Nanobody swaps against an HPr family phosphocarrier protein

The target is an HPr family phosphocarrier protein from a Planctomycetota bacterium, and the binder is a nanobody.

Target sequence: MSEAKATRRVTVANHTGLHIRPISLLAKLASQFRARIEVVKDRQRANAKSVLELLSLGGQPGEEFLLEAEGEDAEAAVEALARLFAQGFHEDEAQTAH

Starting binder: QVQLVESGGGLVQAGGSLRLACIASGRTSDIFSTAWFRQAPGKEREFVAAIFSEDGKTYYGESVKGRFTISRDNAKNTVYLQMNRLKPEDTAVYFCAALVLAADPSGTLGFYWFWGQGTQVTVSS

The predicted pose of the binder on its target:
């Protein structure tokens, strides 16, 4: 039985970058899925479910990463995480004017 | 706070069909995604299908692709799972679950699953 694989390019869309709050939210979302998920930048890889690994990876606004997932729910996991990246980790929603 | 009520489970012969429904109530606007999971006795809970609230995009576990269809009726706050060509290995308790973006009491955002009670599906050979 082969497991599903999925990949997706994502961009850090919030203006403050991948600091502890976005990283914590990312890890919480990734942990809802059974798939193994990594965030990849250059030669660095971080387990998307690990706050510590994600902190070591970091990320500035506009920076691109590759999401790689493998498992029964890999496609759904990648889609969920990509939406979180595209939505700017919901940090900028509290700052939205009327 | 989201509440989910499942229905539509039962006994069916192999090759048959069932349609499960999951009715959501409460703060349904906070739902990020709705999913179906299943758990057979002695096994870990397995992902079956998901639908995203924003645009209705759907995803399926490999074991059910082409046989099961997840859909929604936003007017009724209901998500459906149409299960076709059922097999004995589809026998399980099926859970509806809503993935909600919410703040905990301290104000910290997180993602939380809210679960229905489950409905039994039994497929006889």
């Amino acid at each position: 039985m082969s497991e599903a694989k999925a990949t997706r390019r994502v961009t850090v869309a919030n203006h403050t970058g991948l600091h502890i709050r976005p990283i914590s939210l990312l890890a919480k979302l990734a942990s809802q899925f059974r798939a193994r998920i990594e965030v990849v930048k250059d030669r660095q890889r971080a387990n998307a479910k690990s706050v510590l690994e994600l902190l070591s990876l970091g990320g500035q606004p506009g920076e691109e990463f590759l999401l790689e997932a493998e498992g029964e729910d890999a496609e759904a996991a990648v889609e969920a995480l990509a939406r979180l990246f595209a939505q700017g980790f919901h940090e900028d929603e509290a700052q939205t004017a009327h | 706070q989201v509440q989910l009520v499942e229905s539509g489970g039962g006994l069916v012969q192999a090759g048959g069909s069932l349609r499960l429904a999951c009715i959501a109530s409460g703060r349904t606007s906070d739902i990020f995604s709705t999913a179906w999971f299943r758990q057979a006795p002695g096994k870990e809970r397995e992902f079956v299908a998901a639908i995203f609230s924003e645009d209705g995009k759907t995803y399926y576990g490999e074991s059910v692709k082409g046989r099961f269809t997840i859909s929604r009726d936003n007017a009724k706050n209901t998500v459906y799972l149409q299960m076709n060509r059922l097999k004995p290995e589809d026998t399980a308790v099926y859970f509806c679950a809503a993935l909600v973006l919410a703040a905990d009491p301290s104000g910290t955002l997180g993602f939380y699953w809210f679960w229905g009670q489950g409905t039994q599906v039994t497929v006889s050979s």

Numbering runs sequentially along each chain, without an antibody scheme. The target's site spans a helical stretch bearing Leu25, Lys28, Leu29 and Gln32, another running from Glu75 to Leu84, and loop residues including Phe33, Arg34, Glu72 and His90.

All structures here are computer models, and every binding effect is predicted from them rather than measured. Each trial changes the parent sequence, meaning the best binder so far.

Q: The binder's Tyr59, in CDR2, rests against the target's Glu75, Ala76 and Glu79 and hydrogen-bonds to Glu79. Is Y59H expected to increase affinity?

A: No, little change is expected, so the parent sequence stays. His59 loses the hydrogen bond but covers the same residues, and the binder's Lys57 settles against Glu79. That bond seems dispensable here.

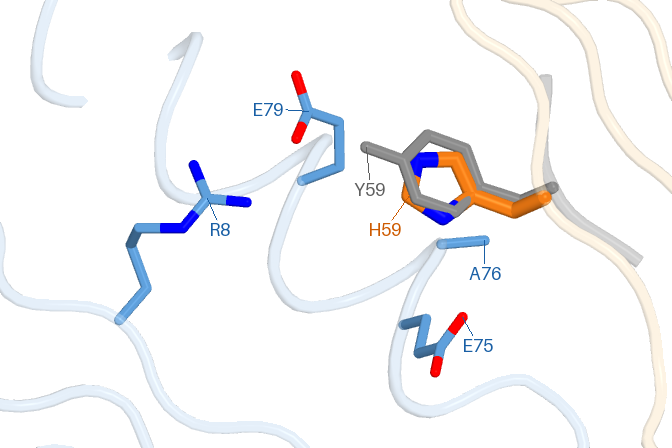
Y59H beside the target's Arg8, Glu75, Ala76 and Glu79, with the old side chain gray, the new one orange and target residues blue. Here and below, any dashes link polar atoms that lie close in one sampled model; the discussion ignores those that don't recur across predictions.

Q: The binder's Lys57, in CDR2, forms a salt bridge with the target's Glu79 and lies near its Arg8. Leu109, in CDR3, makes a backbone hydrogen bond to the target's Lys28. Which direction does predicted binding move with K57A plus L109Y?

A: Downward, and both are dropped. Tyr109 keeps the backbone bond, while Ala57 only grazes the target's Arg83. The lost salt bridge is a plausible cause, though neither swap is tested alone.

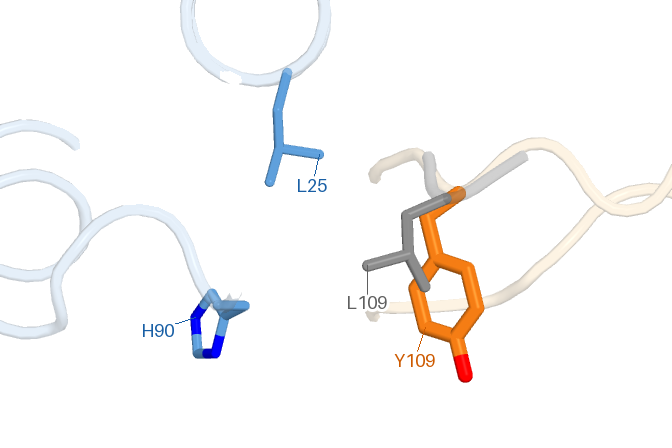
L109Y with the target's Leu25 and His90.

Q: The binder's Phe52, in CDR2, lies across the target's Glu79, Ala80 and Arg83. Say we engineer in F52D: predicted gain, loss or no real change?

A: A loss, so it is discarded. Asp52 holds no lasting contact, and the binder docks differently. A small acid probably cannot replace the ring's broad surface, especially beside Glu79.

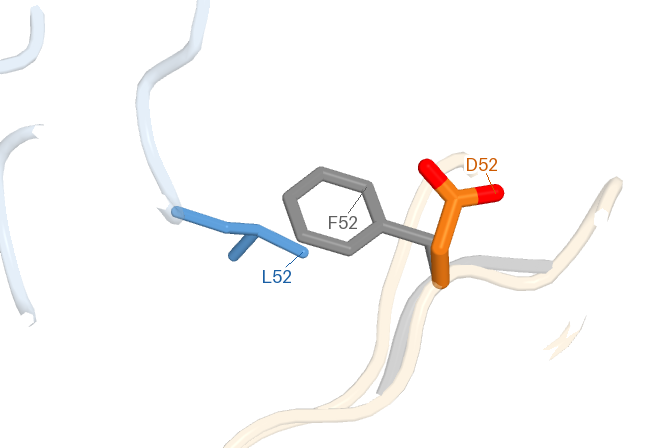
F52D with the target's Leu52, the old binder superimposed on the new pose.

Q: The binder's Phe32, in CDR1, leans on the target's Ala80 and Arg83. How does predicted affinity change with F32L?

A: It rises, and F32L enters the parent sequence. Leu32 touches only Ala80, while the binder's Phe52 now also reaches the target's Ala76. A smaller hydrophobic side chain may let its neighbors seat better on this helix.

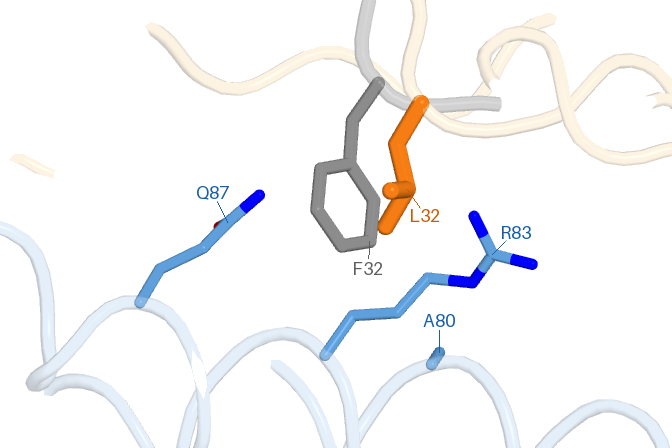
F32L with the target's Ala80, Arg83 and Gln87.

Q: The binder's Phe111, in CDR3, nestles against the target's Leu25, Leu29 and Leu84, with a backbone hydrogen bond to Gln32. Does F111L help or hurt predicted binding?

A: It hurts badly and is rejected. The modelled complex has no reliable arrangement. Leucine is hydrophobic too, so this patch may want the shape of a flat ring.

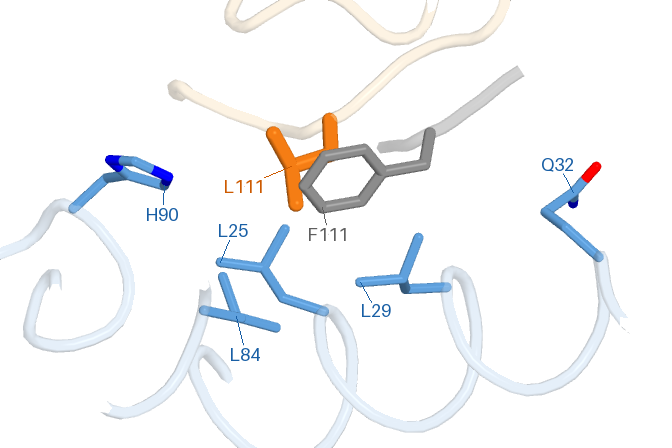
F111L with the target's Leu25, Leu29, Gln32, Leu84 and His90.

Q: The binder's Leu32 sits against the target's Ala80. Is L32D expected to increase affinity?

A: No, a large decrease is expected, and leucine stays. The binder can no longer be placed with confidence. Although the target's Arg83 is nearby, pressing a charge against alanine's methyl group is probably costly.

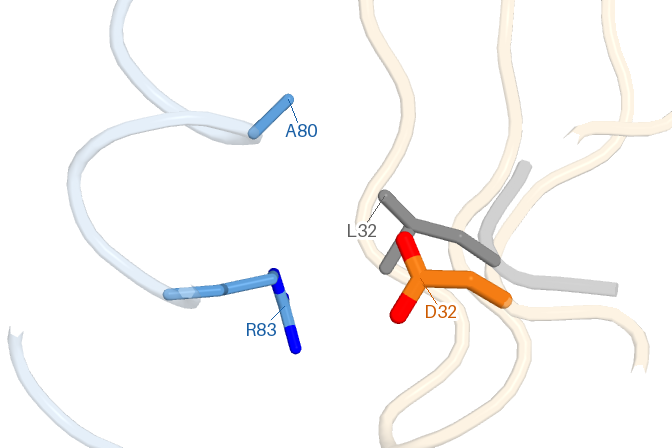
L32D with the target's Ala80 and Arg83.

Q: The binder's Gly110, in CDR3, just brushes the target's Leu25 and Lys28. Which way does predicted binding move with G110D?

A: Sharply downward, so glycine stays. Asp110 forms a salt bridge with Lys28, and the binder's Trp113 gains a hydrogen bond to the target's Gln32. However, the binder's Leu99 lets go of the target's Gln32 and Phe33, and Leu109 loses its backbone bond to Lys28. The loop may need glycine's small size or flexibility more than a charge pair.

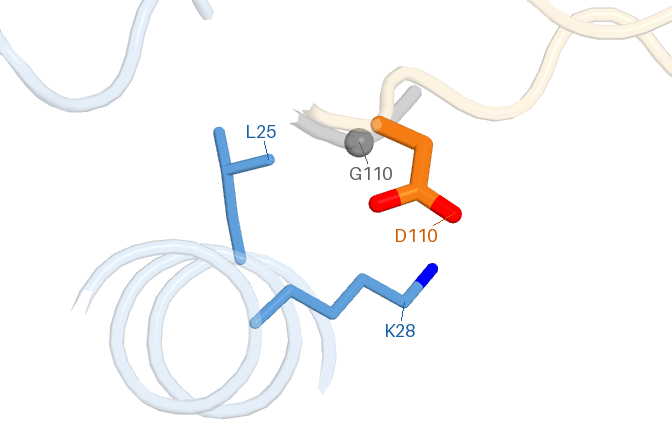
G110D with the target's Leu25 and Lys28.

Q: The binder's Leu99, in CDR3, fits against the target's Gln32 and Phe33. Say we introduce L99Y: predicted gain, loss or no real change?

A: A heavy loss, and it is set aside. No trustworthy binding geometry emerges. Tyrosine may be too bulky for the space.

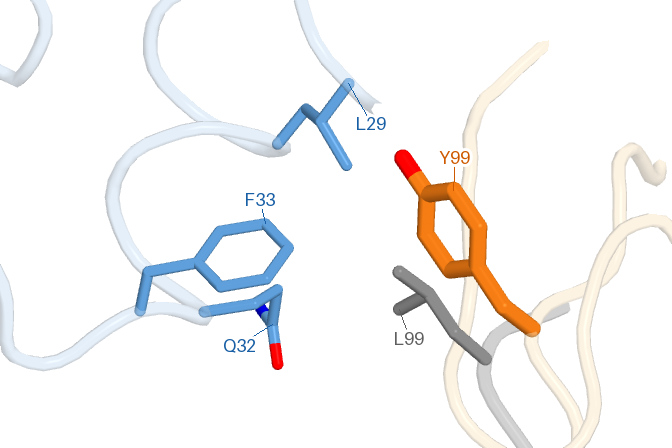
L99Y with the target's Leu29, Gln32 and Phe33.

Q: Starting again from the binder's Leu99, against the target's Gln32 and Phe33, what happens to predicted affinity with L99S?

A: It falls steeply, and leucine remains. The docking is again uncertain. With both a larger and a smaller side chain faring poorly, the spot seems to suit a medium-sized hydrophobic one.

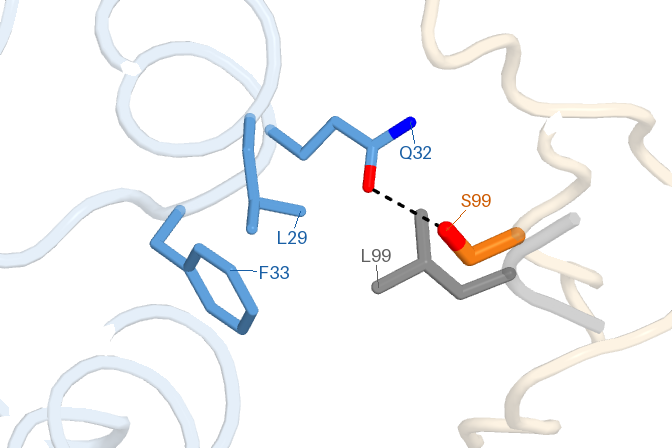
L99S with the target's Leu29, Gln32 and Phe33.

Q: The binder's Phe111 covers the target's Leu25, Leu29 and Leu84 and bonds through its backbone to Gln32. Does F111M help or hurt predicted binding?

A: It hurts greatly and is dropped, with no convincing complex to inspect. Flexible methionine, like leucine, is greasy but lacks a ring, which again suggests that shape matters.

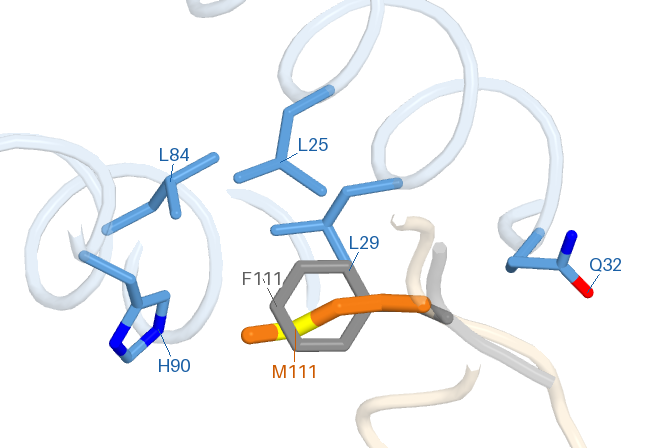
F111M with the target's Leu25, Leu29, Gln32, Leu84 and His90.

Q: The binder's Leu32 touches the target's Ala80, while Pro105, in CDR3, has no regular partner on the target. Are L32F and P105E together expected to increase affinity?

A: No, a decrease is expected, and neither is kept. Phe32 regains the target's Arg83, the binder's Phe52 leaves Ala76, and its Lys65 gains a salt bridge to Glu75. Glu105 finds no partner. Undoing F32L could account for the decline, leaving the effect of P105E unknown.

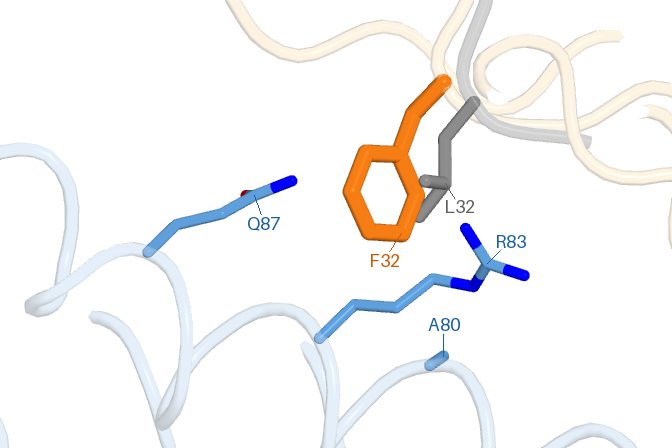
L32F with the target's Ala80, Arg83 and Gln87.

Q: The binder's Asp30, in CDR1, makes no sustained contact with the target. Which direction does predicted binding move with D30N?

A: Upward, and D30N joins the parent sequence. Asn30 stays clear of the target too, so contacts do not explain the gain. Removing a negative charge might help near a partly acidic site.

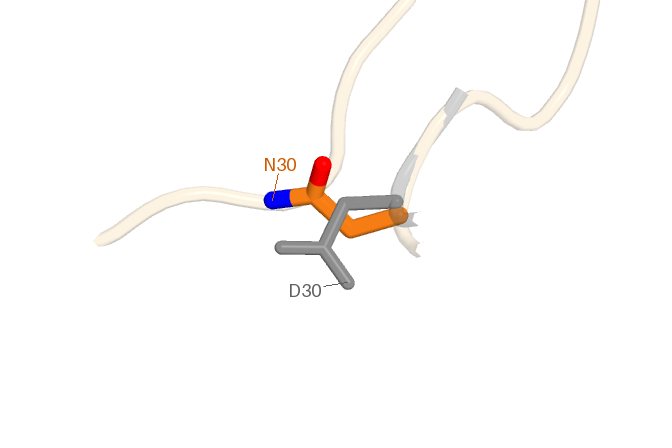
D30N, with no target residue near enough to draw.

Q: In the binder's CDR3, Thr108 skims the target's Lys28, and Tyr112 skims its Gln32. Say we make T108D and Y112N: predicted gain, loss or no real change?

A: A loss, so both are discarded. The same faint contacts remain, and Asp108 forms no salt bridge with Lys28. The contacts offer no explanation, and either swap could be responsible.

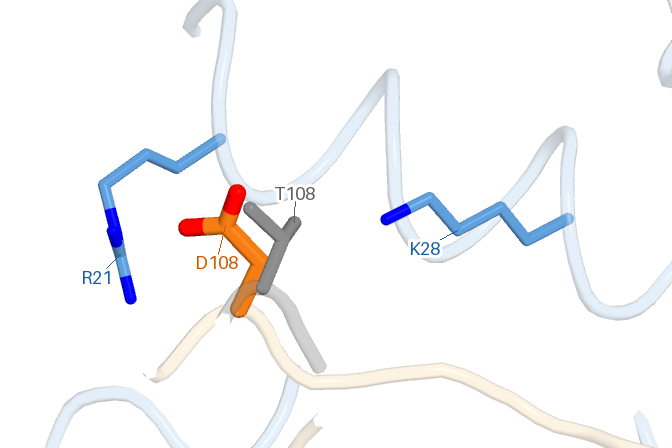
T108D with the target's Arg21 and Lys28.

Q: Neither the binder's Ser33, in CDR1, nor its Thr58, in CDR2, consistently touches the target. How does predicted affinity change with S33L plus T58A?

A: It rises, and both enter the parent sequence. Leu33 reaches the target's Phe33, while Ala58 stays out of contact. The binder's Asp55 no longer sits close to the like-charged Glu79 of the target, and Phe111 loses its backbone bond to Gln32. The new hydrophobic contact is an appealing explanation, but this trial cannot divide the credit.

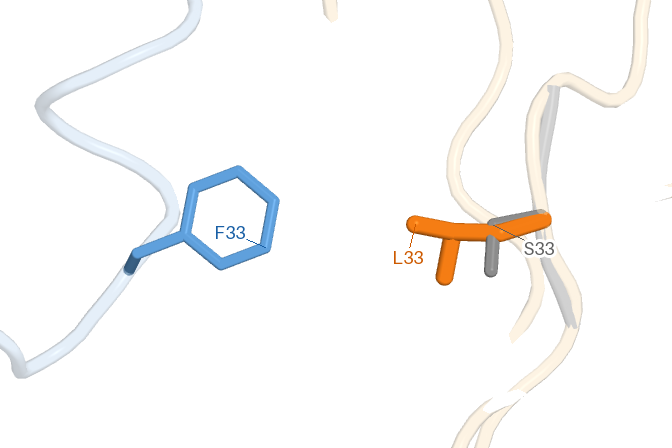
S33L with the target's Phe33.

Q: The binder's Leu109 now lies against the target's Leu25 and His90, with its backbone bonded to Lys28. Does L109Q help or hurt predicted binding?

A: Neither, and the parent sequence stands. Gln109 gives up the side-chain packing but keeps the backbone bond, suggesting that this packing contributes little.

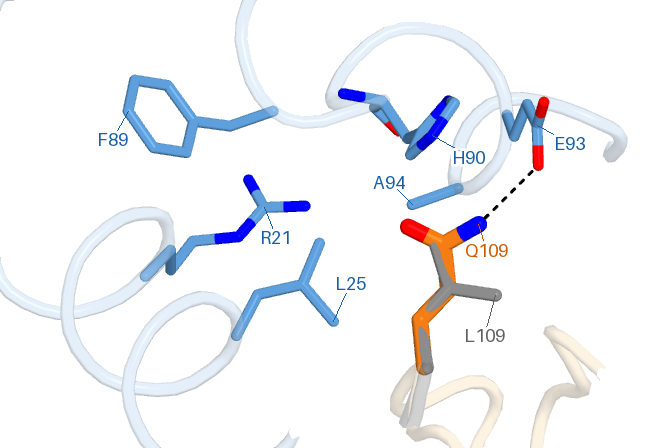
L109Q with the target's Arg21, Leu25, Phe89, His90, Glu93 and Ala94.

Q: The binder's Ser29, in CDR1, has no persistent target contact. Is S29T expected to increase affinity?

A: No real change is expected, so serine stays. Thr29 does not engage the target either, and its extra methyl group probably has nothing to press against.

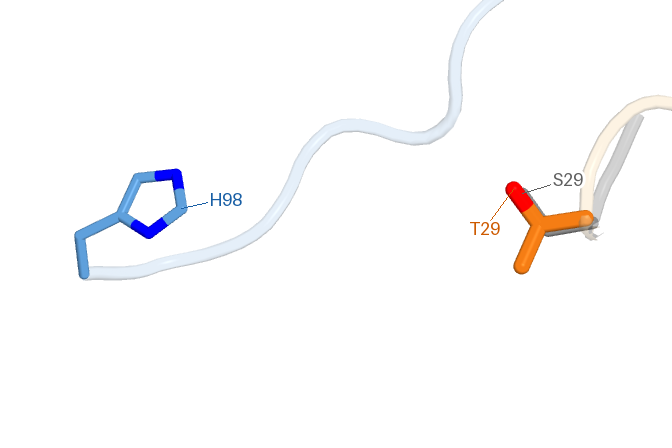
S29T with the target's His98.

Q: The binder's Phe52 spans the target's Glu79, Ala80 and Arg83. Which way does predicted binding move with F52W?

A: Far downward, and the swap is rejected. Trp52 touches the same residues, and the binder's Phe111 recovers its backbone bond to the target's Gln32, so the contacts do not explain the drop. Given the aspartate result, this position may need a ring of about phenylalanine's size.

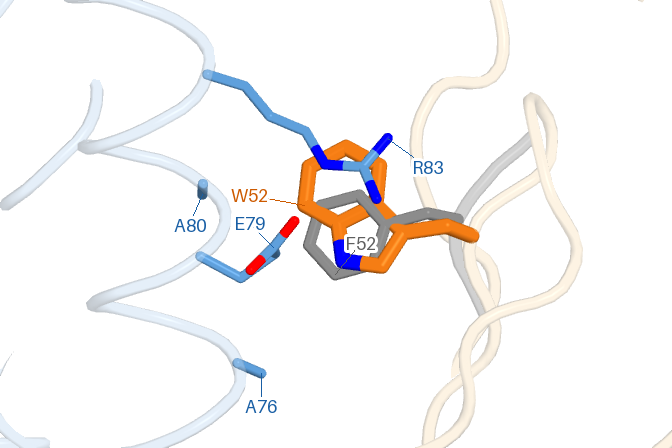
F52W with the target's Ala76, Glu79, Ala80 and Arg83.

Q: The binder's Phe111 contacts the target's Leu25 and Leu29, and Trp113, in CDR3, both rests on and hydrogen-bonds to its Gln32. Say we combine F111H and W113Y: predicted gain, loss or no real change?

A: No real change, so the parent sequence stays. His111 keeps only Leu29, and Tyr113 rests on Gln32 without hydrogen bonds. The binder's Tyr112 picks up the target's Lys28 as Leu109 loses its bond there. Histidine's flat ring may supply what leucine and methionine lack, though the second swap and the newer parent sequence cloud that comparison.

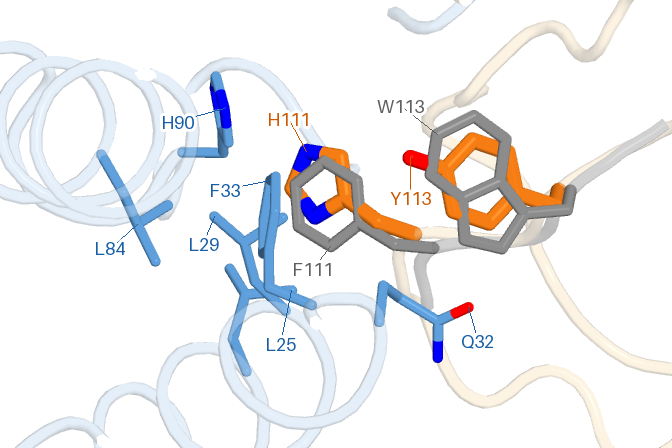
F111H and W113Y with the target's Leu25, Leu29, Gln32, Phe33, Leu84 and His90.

Q: The binder's Leu33 presses against the target's Phe33. Does L33G help or hurt predicted binding?

A: It hurts severely, and leucine stays. Gly33 loses the contact, and the binder's Leu99 also comes away from the target's Phe33, although Phe111 regains its backbone bond to Gln32. The two leucines probably work as a hydrophobic pair, and glycine may also loosen the loop.

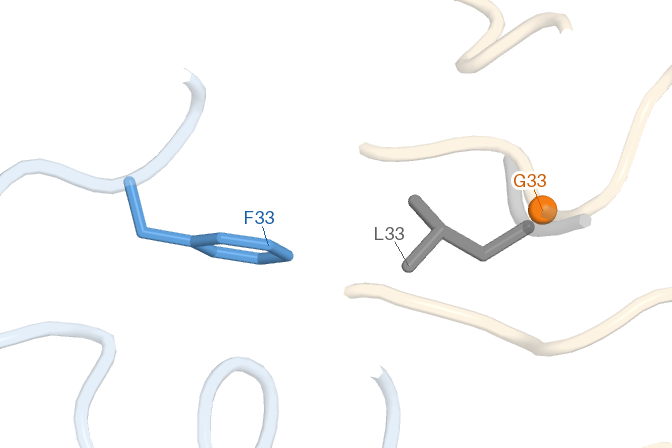
L33G with the target's Phe33.

The best design overall carries D30N, F32L, S33L and T58A. It is predicted to bind far better than the starting binder, with a confidently modelled interface.

Final binder: QVQLVESGGGLVQAGGSLRLACIASGRTSNILLTAWFRQAPGKEREFVAAIFSEDGKAYYGESVKGRFTISRDNAKNTVYLQMNRLKPEDTAVYFCAALVLAADPSGTLGFYWFWGQGTQVTVSS

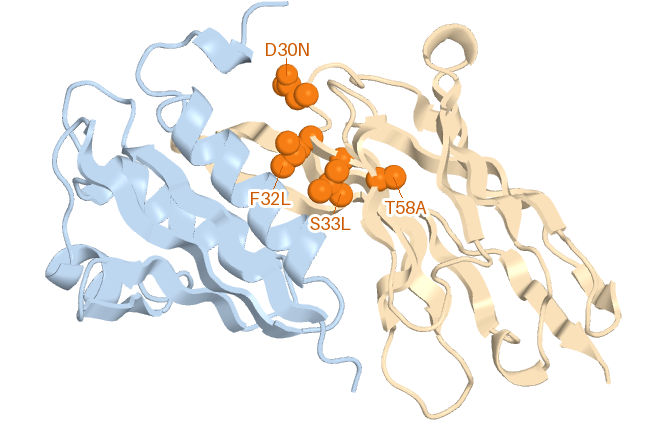
The final complex, with the target pale blue, the binder pale orange and side chains that differ from the start as orange spheres.

For this target, the predictions favor hydrophobic side chains of closely matched size. The binder's Leu33 and Leu99 meet the target's Phe33, and its Phe52 lies across Glu79, Ala80 and Arg83. Binder position 111 appears to want a flat ring facing the target's Leu25 and Leu29, while position 110 does better as glycine than aspartate. In CDR1, leucine is favored at 32, though it has no clear contact in the final model, and asparagine at 30.

Around this core, the final model pairs the binder's Glu44 with the target's Arg34, Glu54 and Asp55 with Arg83, Lys57 with Glu79, and Lys65 with Glu75. The binder's Phe47 rests on the target's Glu72 and Asp73, and its Trp113 on Gln32. These contacts are mostly untested individually. Binder positions 29, 59 and 109 tolerate threonine, histidine and glutamine, respectively.

The predictions argue against aspartate at binder positions 32, 52 and 110, bulkier rings at 52 and 99, tiny residues at 33 and 99, and leucine or methionine at 111. They favor preserving the close fit over adding a salt bridge that disturbs it.